The target is the C-terminal domain-containing protein of the transcriptional coactivator p15 (PC4) family: MAGKEFSYEIVKQVAVLSKSPKGWTKEVNVISWNGGTPKYDIRDWTPDHSKMGKGVTLSVEEAVHLLKALQEENLL

The starting binder is an antibody Fv: VH: QVQLQESGAGLVKPSETLSLTCGVAGGSAGYRYWSWIRQPPGKGLEWIGEISQKGITEYNPSLKSRVTISVDTSKSQFSLKLSSVTAADTAVYYCARDLFDPTSNIYISYWGQGTLVTVSS VL: DIQMTQSPSILSASVGDRVTITCRASQSVGDYLAWYQQKPGKAPTLVIYDASGLQSGVPSRFSGTESGTEFTLTISSLQPDDFATYYCQQQYDAPFTFGQGTKLEIK

Computed backbone of the complex, before any changes:
Amino acid sequence: MAGKEFSYEIVKQVAVLSKSPKGWTKEVNVISWNGGTPKYDIRDWTPDHSKMGKGVTLSVEEAVHLLKALQEENLL
Amino acid sequence: QVQLQESGAGLVKPSETLSLTCGVAGGSAGYRYWSWIRQPPGKGLEWIGEISQKGITEYNPSLKSRVTISVDTSKSQFSLKLSSVTAADTAVYYCARDLFDPTSNIYISYWGQGTLVTVSS
Amino acid sequence: DIQMTQSPSILSASVGDRVTITCRASQSVGDYLAWYQQKPGKAPTLVIYDASGLQSGVPSRFSGTESGTEFTLTISSLQPDDFATYYCQQQYDAPFTFGQGTKLEIK
Repeated sequence: MAGKEFSYEIVKQVAVLSKSPKGWTKEVNVISWNGGTPKYDIRDWTPDHSKMGKGVTLSVEEAVHLLKALQEENLL
Repeated sequence: QVQLQESGAGLVKPSETLSLTCGVAGGSAGYRYWSWIRQPPGKGLEWIGEISQKGITEYNPSLKSRVTISVDTSKSQFSLKLSSVTAADTAVYYCARDLFDPTSNIYISYWGQGTLVTVSS
Repeated sequence: DIQMTQSPSILSASVGDRVTITCRASQSVGDYLAWYQQKPGKAPTLVIYDASGLQSGVPSRFSGTESGTEFTLTISSLQPDDFATYYCQQQYDAPFTFGQGTKLEIK
């Protein structure tokens, strides 16, 4: 039982991008991993957040660049 | 390395409660899930349920009314209780610890060796 | 519940053969699919995670692929240590169901 256990804290729930028929969500959250500086995180979650799915963590700077890139795509 | 060891009574009488404990040794760098799986002799695998590091449980609906899974992180143990057993509950019971590393998106599963529980009068 | 249907139930093969085992999900599970190997009297061991990821310590002759709801485990050149029973498990939606298994036997 050595060392600190893995931990995370969802500091802010930003958005739910989609929901599958079985209730999996693709979410944007601000997460503190192992007590670290909070970062943006885009990933799948099972219902009630019982399991994490695959995703990616973004620094604030990376999130800003993503915003600018998507605005240039004129998706609307 | 993660090592898991099941323990508990190998013989349980019908209508009583099956109770197993799994000791878990070894550190972790990822998010942890603890689960129980069973396999009747000569048959396939059946997922019983799980409990997450945050204490969130999921149970197989076929067993949900009879099953309780709990974890005691101070003792590095997690447990299974299955009430009102019948002969149909005779199986090898496996404990498992799953790790998910959200940085690499890698999922790792470690299983115990299994313990046979026989339900008999 | 999501049903996982494995085929074949029994597969006879010789050392050096290329073998494939398939698993079909009754609905989409994305890539949340694992393959396990089980030898007699032993616990299952993870071979493939996330449909195609090779677990650490597993020989490179094992591979997994996915097409829609069909998943395939391939052993490119069968070795004596590979004769075992193989199970798929979907890890998408509880209950996290297993296929019924494929026994890989020496011919």

The site includes the target's hydrophobic F6, Y8, W24, W33 and M52, its lysines K22, K51 and K54, and loop residues such as E5, D48 and S50. Numbering is sequential along each chain shown. All structures here are models, and effects on binding are computed from them rather than measured. Each variant is compared with its parent, the best design so far.

## Variant 1

Q: What follows from two heavy-chain replacements, A to V at position 29 and K to F at position 54?

A: Predicted binding is weaker, so the parent stays. There, A29 grazes target F6 and heavy-chain K54 lies against target Y8. The variant cannot be placed reliably, leaving the cause unclear.

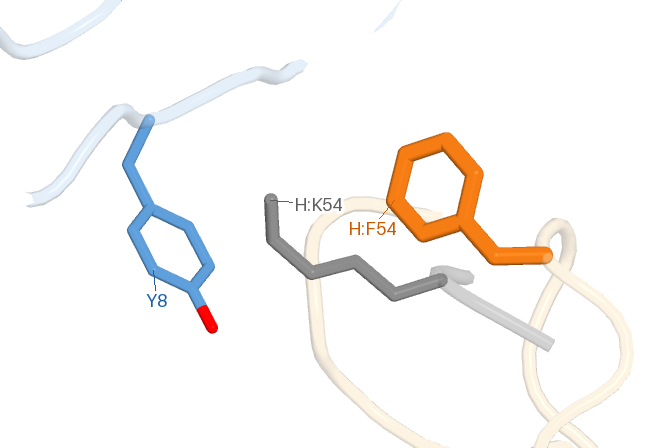
Heavy-chain K to F at position 54 is laid onto the parent's pose near target Y8, with the old side chain gray, the new one orange and the target blue. The close-ups each come from a single predicted structure, whose polar contacts are dashed; a bond that most other predictions lack is treated as absent in the text.

## Variant 2

Q: How does the heavy chain take Y to K at position 31 with R to Q at position 32?

A: The pair is predicted to impair binding and is dropped. In the parent, Y31 nestles against target F6, Y8 and M52, while R32 forms a salt bridge with target E5. No dependable pose emerges, but losing either the ring or the charge pair could account for the decline.

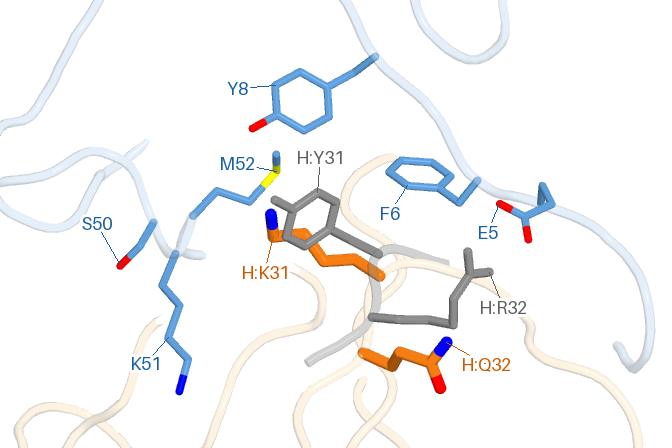
Heavy-chain Y to K at position 31 and R to Q at position 32 appear with target E5, F6, Y8 and M52.

## Variant 3

Q: What about heavy-chain E to N at position 58 with light-chain G to Q at position 30?

A: Predicted binding is stronger, and this becomes the parent. E58 brushes target S50, whereas N58 holds no steady contact. Light-chain Q30 just reaches target S20 and D44, where glycine had no lasting partner.

Elsewhere in the heavy chain, Y31 gains a hydrogen bond to the backbone of target S50, S52 settles against that serine, and I56 meets target D48. Removing a negative charge near D48 may help this loop fit, though neither replacement is tested alone.

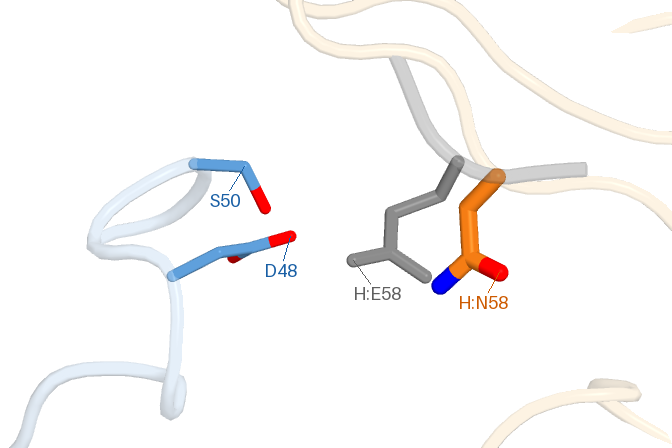
Heavy-chain E to N at position 58 is shown with target D48 and S50.

## Variant 4

Q: What happens with heavy-chain G to M at position 30 and light-chain D to Q at position 93?

A: They are predicted to impair binding severely, and neither is kept. The parent's G30 skims target F6, and its D93 lies against target K22 in a salt bridge. Neutral glutamine cannot supply that charge, a plausible cost, but the variant's pose is uncertain and methionine may contribute.

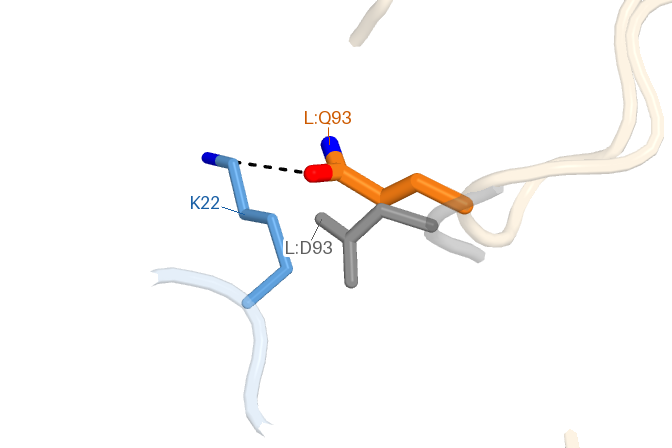
Light-chain D to Q at position 93 is shown with target K22.

## Variant 5

Q: How does heavy-chain Y to W at position 31 fare alone?

A: Predicted binding is weaker, so tyrosine stays. Tryptophan covers the same target residues, F6, Y8, S50 and M52, but lacks the hydrogen bond to the S50 backbone. Light-chain Q27 also loses its hydrogen bond to target K22. Tyrosine seems to suit this spot by combining packing with a polar contact.

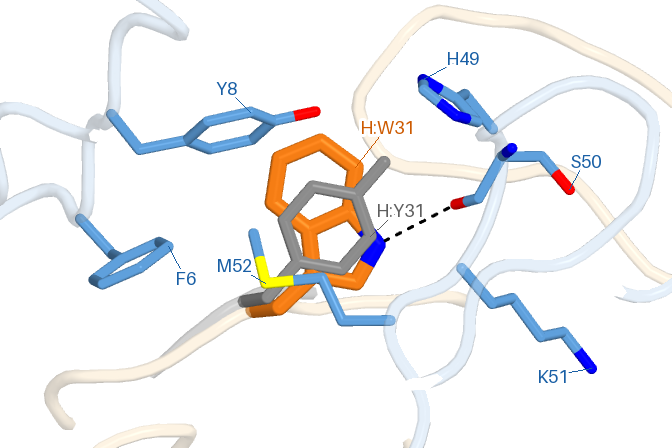
Heavy-chain Y to W at position 31 appears among target F6, Y8, S50 and M52.

## Variant 6

Q: What if heavy-chain K to F at position 54 accompanies light-chain D to W at position 93?

A: Predicted binding is far weaker, and the parent stands. The original residues contact target Y8 and K22 respectively, while the new ones cannot be located with confidence. The drop exceeds that of variant 1, which shares the phenylalanine, suggesting a cost for replacing the aspartate.

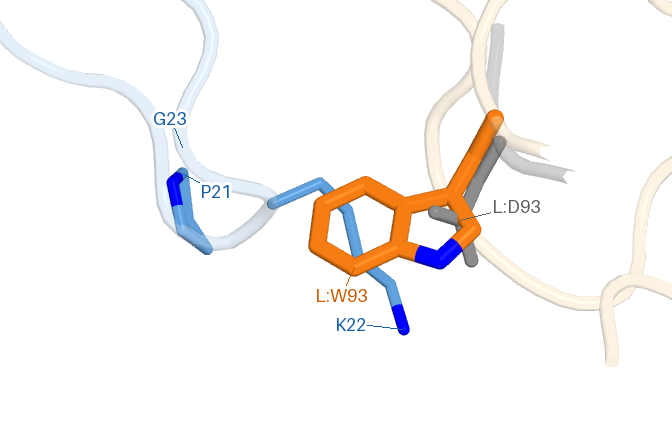
Light-chain D to W at position 93 is laid onto the parent's pose beside target P21, K22 and G23.

## Variant 7

Q: How does the light chain respond to Q to L at position 30 with Y to F at position 92?

A: This combination is predicted to impair binding greatly and is discarded. In the parent, Q30 has only glancing contacts, but Y92 rests on target K22 and W24, hydrogen-bonds to S20, and bonds through its own backbone to W24. Both replacements remove polar groups near target S20, which may matter, although there is no trustworthy pose to check.

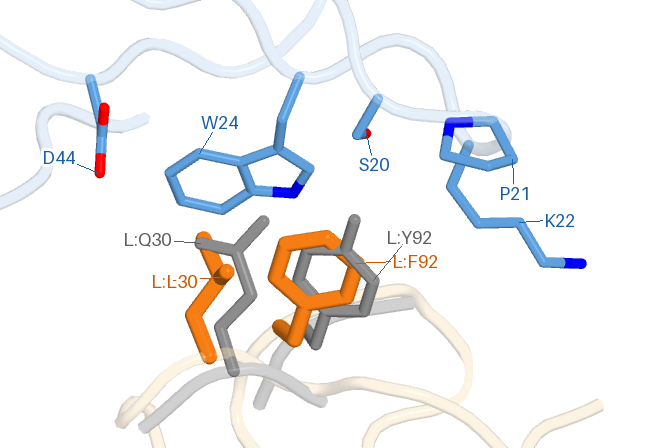
Light-chain Q to L at position 30 and Y to F at position 92 appear with target S20, K22, W24 and D44.

## Variant 8

Q: What comes of heavy-chain F to W at position 100 with light-chain Y to V at position 92?

A: Predicted binding is much weaker, so the parent remains. Its F100 sits against target M52 and G53, where tryptophan might be too bulky. Valine probably cannot match the reach of Y92 across target S20, K22 and W24. With no reliable pose, either explanation remains open.

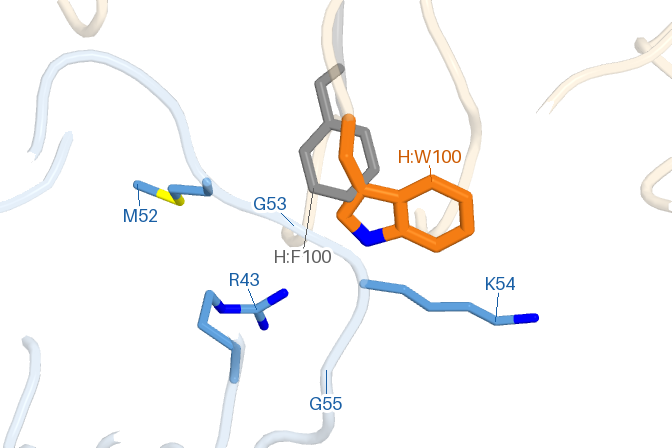
Heavy-chain F to W at position 100 is shown with target R43, M52, G53 and K54.

## Variant 9

Q: What do light-chain Q to E at position 27 and G to D at position 53 do together?

A: They are predicted to improve binding, and both carry forward. Position 27 exchanges a hydrogen bond to target K22 for a salt bridge, while position 53 has no steady contact before or after. Light-chain Y92 gains a hydrogen bond to the K22 backbone, though heavy-chain I56 loses contact with target D48. Better charge matching with this lysine-rich site is a likely reason, but the credit cannot be divided.

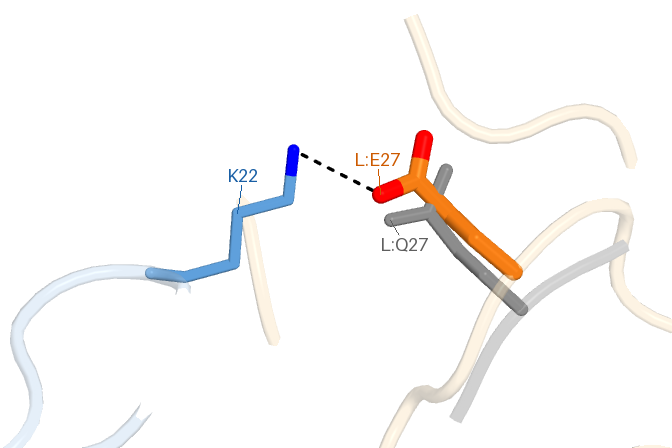
Light-chain Q to E at position 27 appears beside target K22.

## Variant 10

Q: What is the effect of heavy-chain Y to P at position 33?

A: It is predicted to impair binding and is not retained. Proline still touches target K51, as tyrosine does. However, heavy-chain Y31 loses target M52, and F100 loses both M52 and G53. New contacts from heavy-chain D101 and T103 to target F6 and W33 apparently do not compensate. Proline's constrained backbone may shift the neighbouring loops.

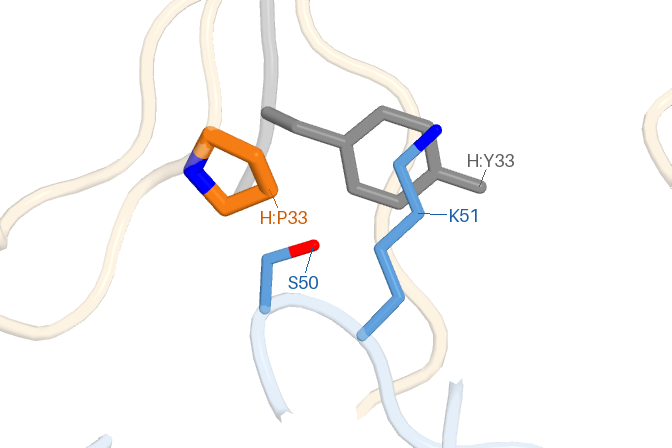
Heavy-chain Y to P at position 33 is shown with target S50 and K51.

## Variant 11

Q: What is the effect of heavy-chain Y to V at position 33?

A: Predicted binding is stronger, making this the parent. Valine keeps the contact with target K51, and heavy-chain N58 gains a hydrogen bond to target D48. Since tyrosine, proline and valine all touch K51, the difference probably lies in how each accommodates its neighbours.

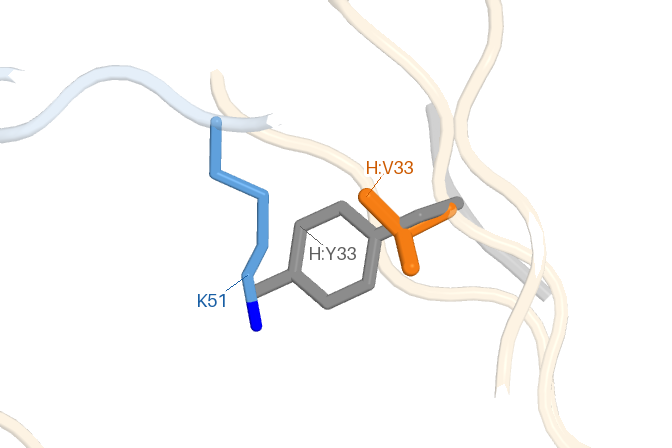
Heavy-chain Y to V at position 33 is shown with target K51.

## Variant 12

Q: How do heavy-chain G to R at position 30 and light-chain E to R at position 27 fare?

A: They are predicted to impair binding sharply and are set aside. The variant has no convincing pose. One arginine may crowd target F6, which glycine only skims, while the other may repel target K22, the salt-bridge partner of E27.

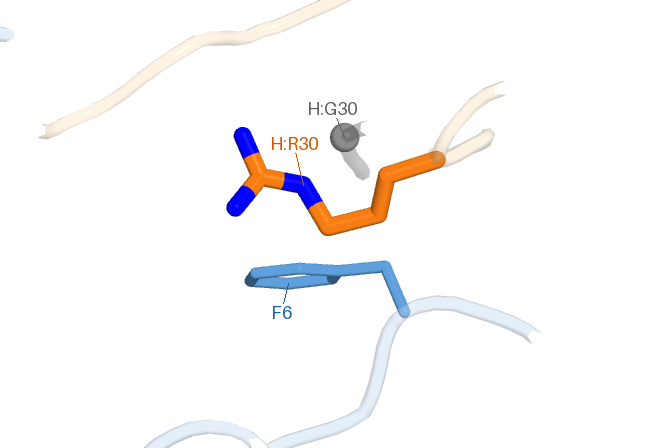
Heavy-chain G to R at position 30 is laid onto the parent's pose near target F6.

## Variant 13

Q: What happens with heavy-chain F to L at position 100 and P to K at position 102?

A: Predicted binding is weaker, and the parent is kept. Leucine preserves the contacts with target M52 and G53. Lysine retains proline's packing against target F6 and W33 and its backbone hydrogen bond to R43, and adds a bond to T57, but gives up M52. Several heavy-chain contacts with target D48 and S50 also disappear. These losses may outweigh new contacts with target K51 and K54.

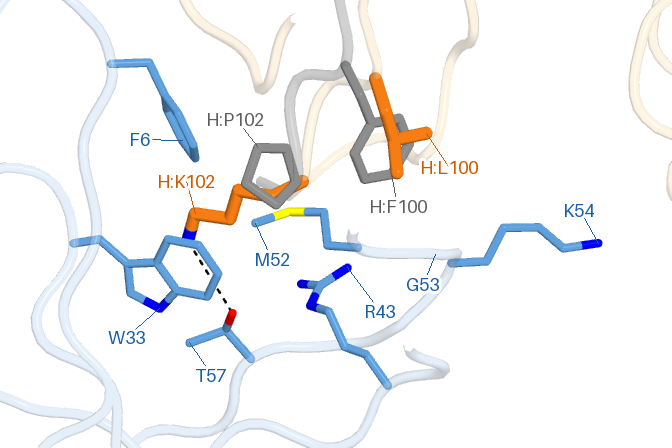
Heavy-chain F to L at position 100 and P to K at position 102 appear with target F6, W33, R43, M52 and T57.

## Variant 14

Q: What does heavy-chain F to V at position 100 do alone?

A: It is predicted to impair binding, so phenylalanine stays. The ring spans target M52 and G53, whereas valine scarcely reaches M52. Heavy-chain N105 also loses its packing against target K54, although T103 gains target W33. Valine appears too short for this surface.

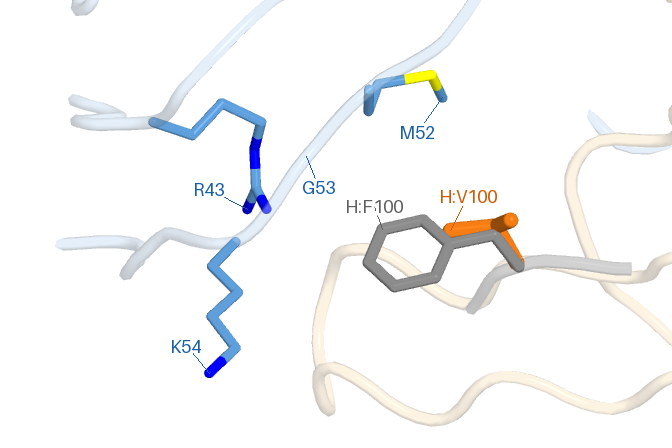
Heavy-chain F to V at position 100 is shown with target R43, M52, G53 and K54.

## Variant 15

Q: What follows from light-chain D to K at position 93?

A: Predicted binding is far weaker, and aspartate is retained. Lysine still lies against target K22, but the salt bridge is gone, as is the hydrogen bond from light-chain Y92 to the K22 backbone. Light-chain D31 and F96 gain contacts with target K54 and K51 respectively. This single replacement shows that position 93 matters in the model, probably through its charge, consistent with variants 4 and 6.

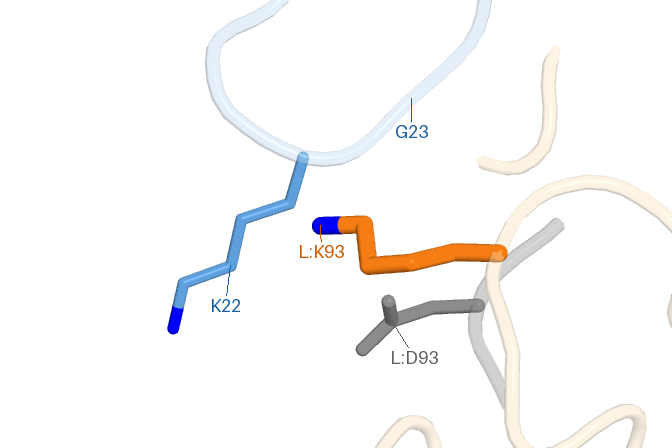
Light-chain D to K at position 93 appears beside target K22 and G23.

## Variant 16

Q: How does light-chain D to T at position 53 fare?

A: Predicted binding is essentially unchanged, and the parent stays. In the current parent, D53 forms a salt bridge with target K54. Threonine makes no steady contact, but light-chain D31 pairs with that lysine instead. This may compensate, even though some contacts with target K22, D48 and S50 are lost.

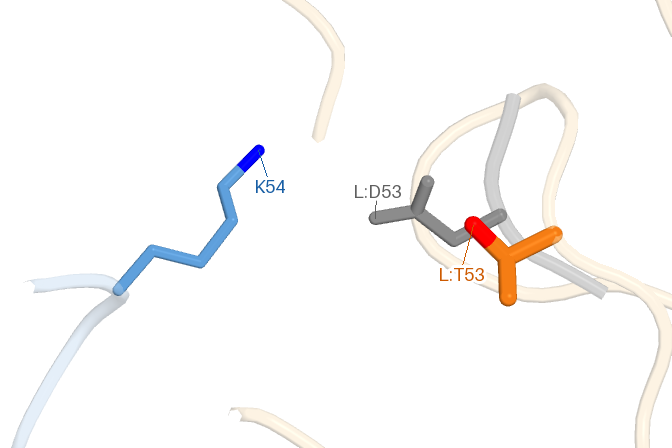
Light-chain D to T at position 53 is shown with target K54.

## What the predictions favor

The best design overall is variant 11: VH: QVQLQESGAGLVKPSETLSLTCGVAGGSAGYRVWSWIRQPPGKGLEWIGEISQKGITNYNPSLKSRVTISVDTSKSQFSLKLSSVTAADTAVYYCARDLFDPTSNIYISYWGQGTLVTVSS VL: DIQMTQSPSILSASVGDRVTITCRASESVQDYLAWYQQKPGKAPTLVIYDASDLQSGVPSRFSGTESGTEFTLTISSLQPDDFATYYCQQQYDAPFTFGQGTKLEIK

Its predicted binding is far stronger than the start's, and its interface is modelled with confidence. It carries heavy-chain V33 and N58 and light-chain E27, Q30 and D53.

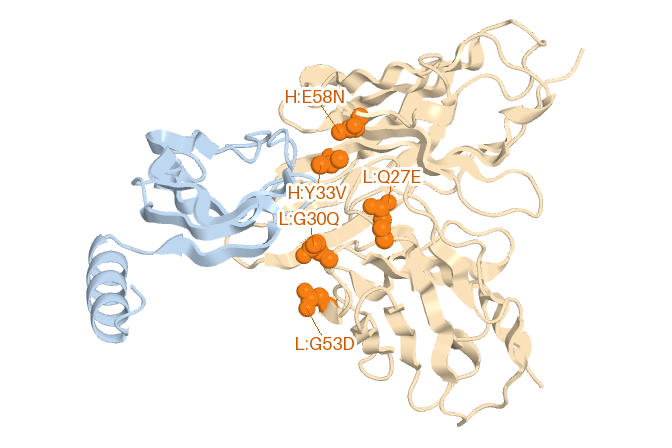
The final complex shows the target in pale blue and the binder in pale orange, with side chains that differ from the start as orange spheres.

On the light chain, the predictions favor acidic residues facing target K22, most clearly D93 and probably E27. An acidic partner for target K54 seems able to come from either position 53 or 31. Y92 offers both a ring and hydrogen bonds around target S20 and W24, although it is only replaced alongside other residues.

On the heavy chain, they favor Y31, F100 and P102 over the hydrophobic surface around target F6 and M52. Position 31 does best with a ring that also hydrogen-bonds, and position 100 needs enough bulk to span target M52 and G53. Valine suits position 33 against target K51, with neutral N58 available to bond with target D48.

The predictions argue against positive charge facing target K22, proline at heavy-chain position 33 and a short side chain at heavy-chain position 100. Bulky residues at heavy-chain position 30 and phenylalanine at heavy-chain position 54 also warrant caution, though that evidence comes only from paired replacements.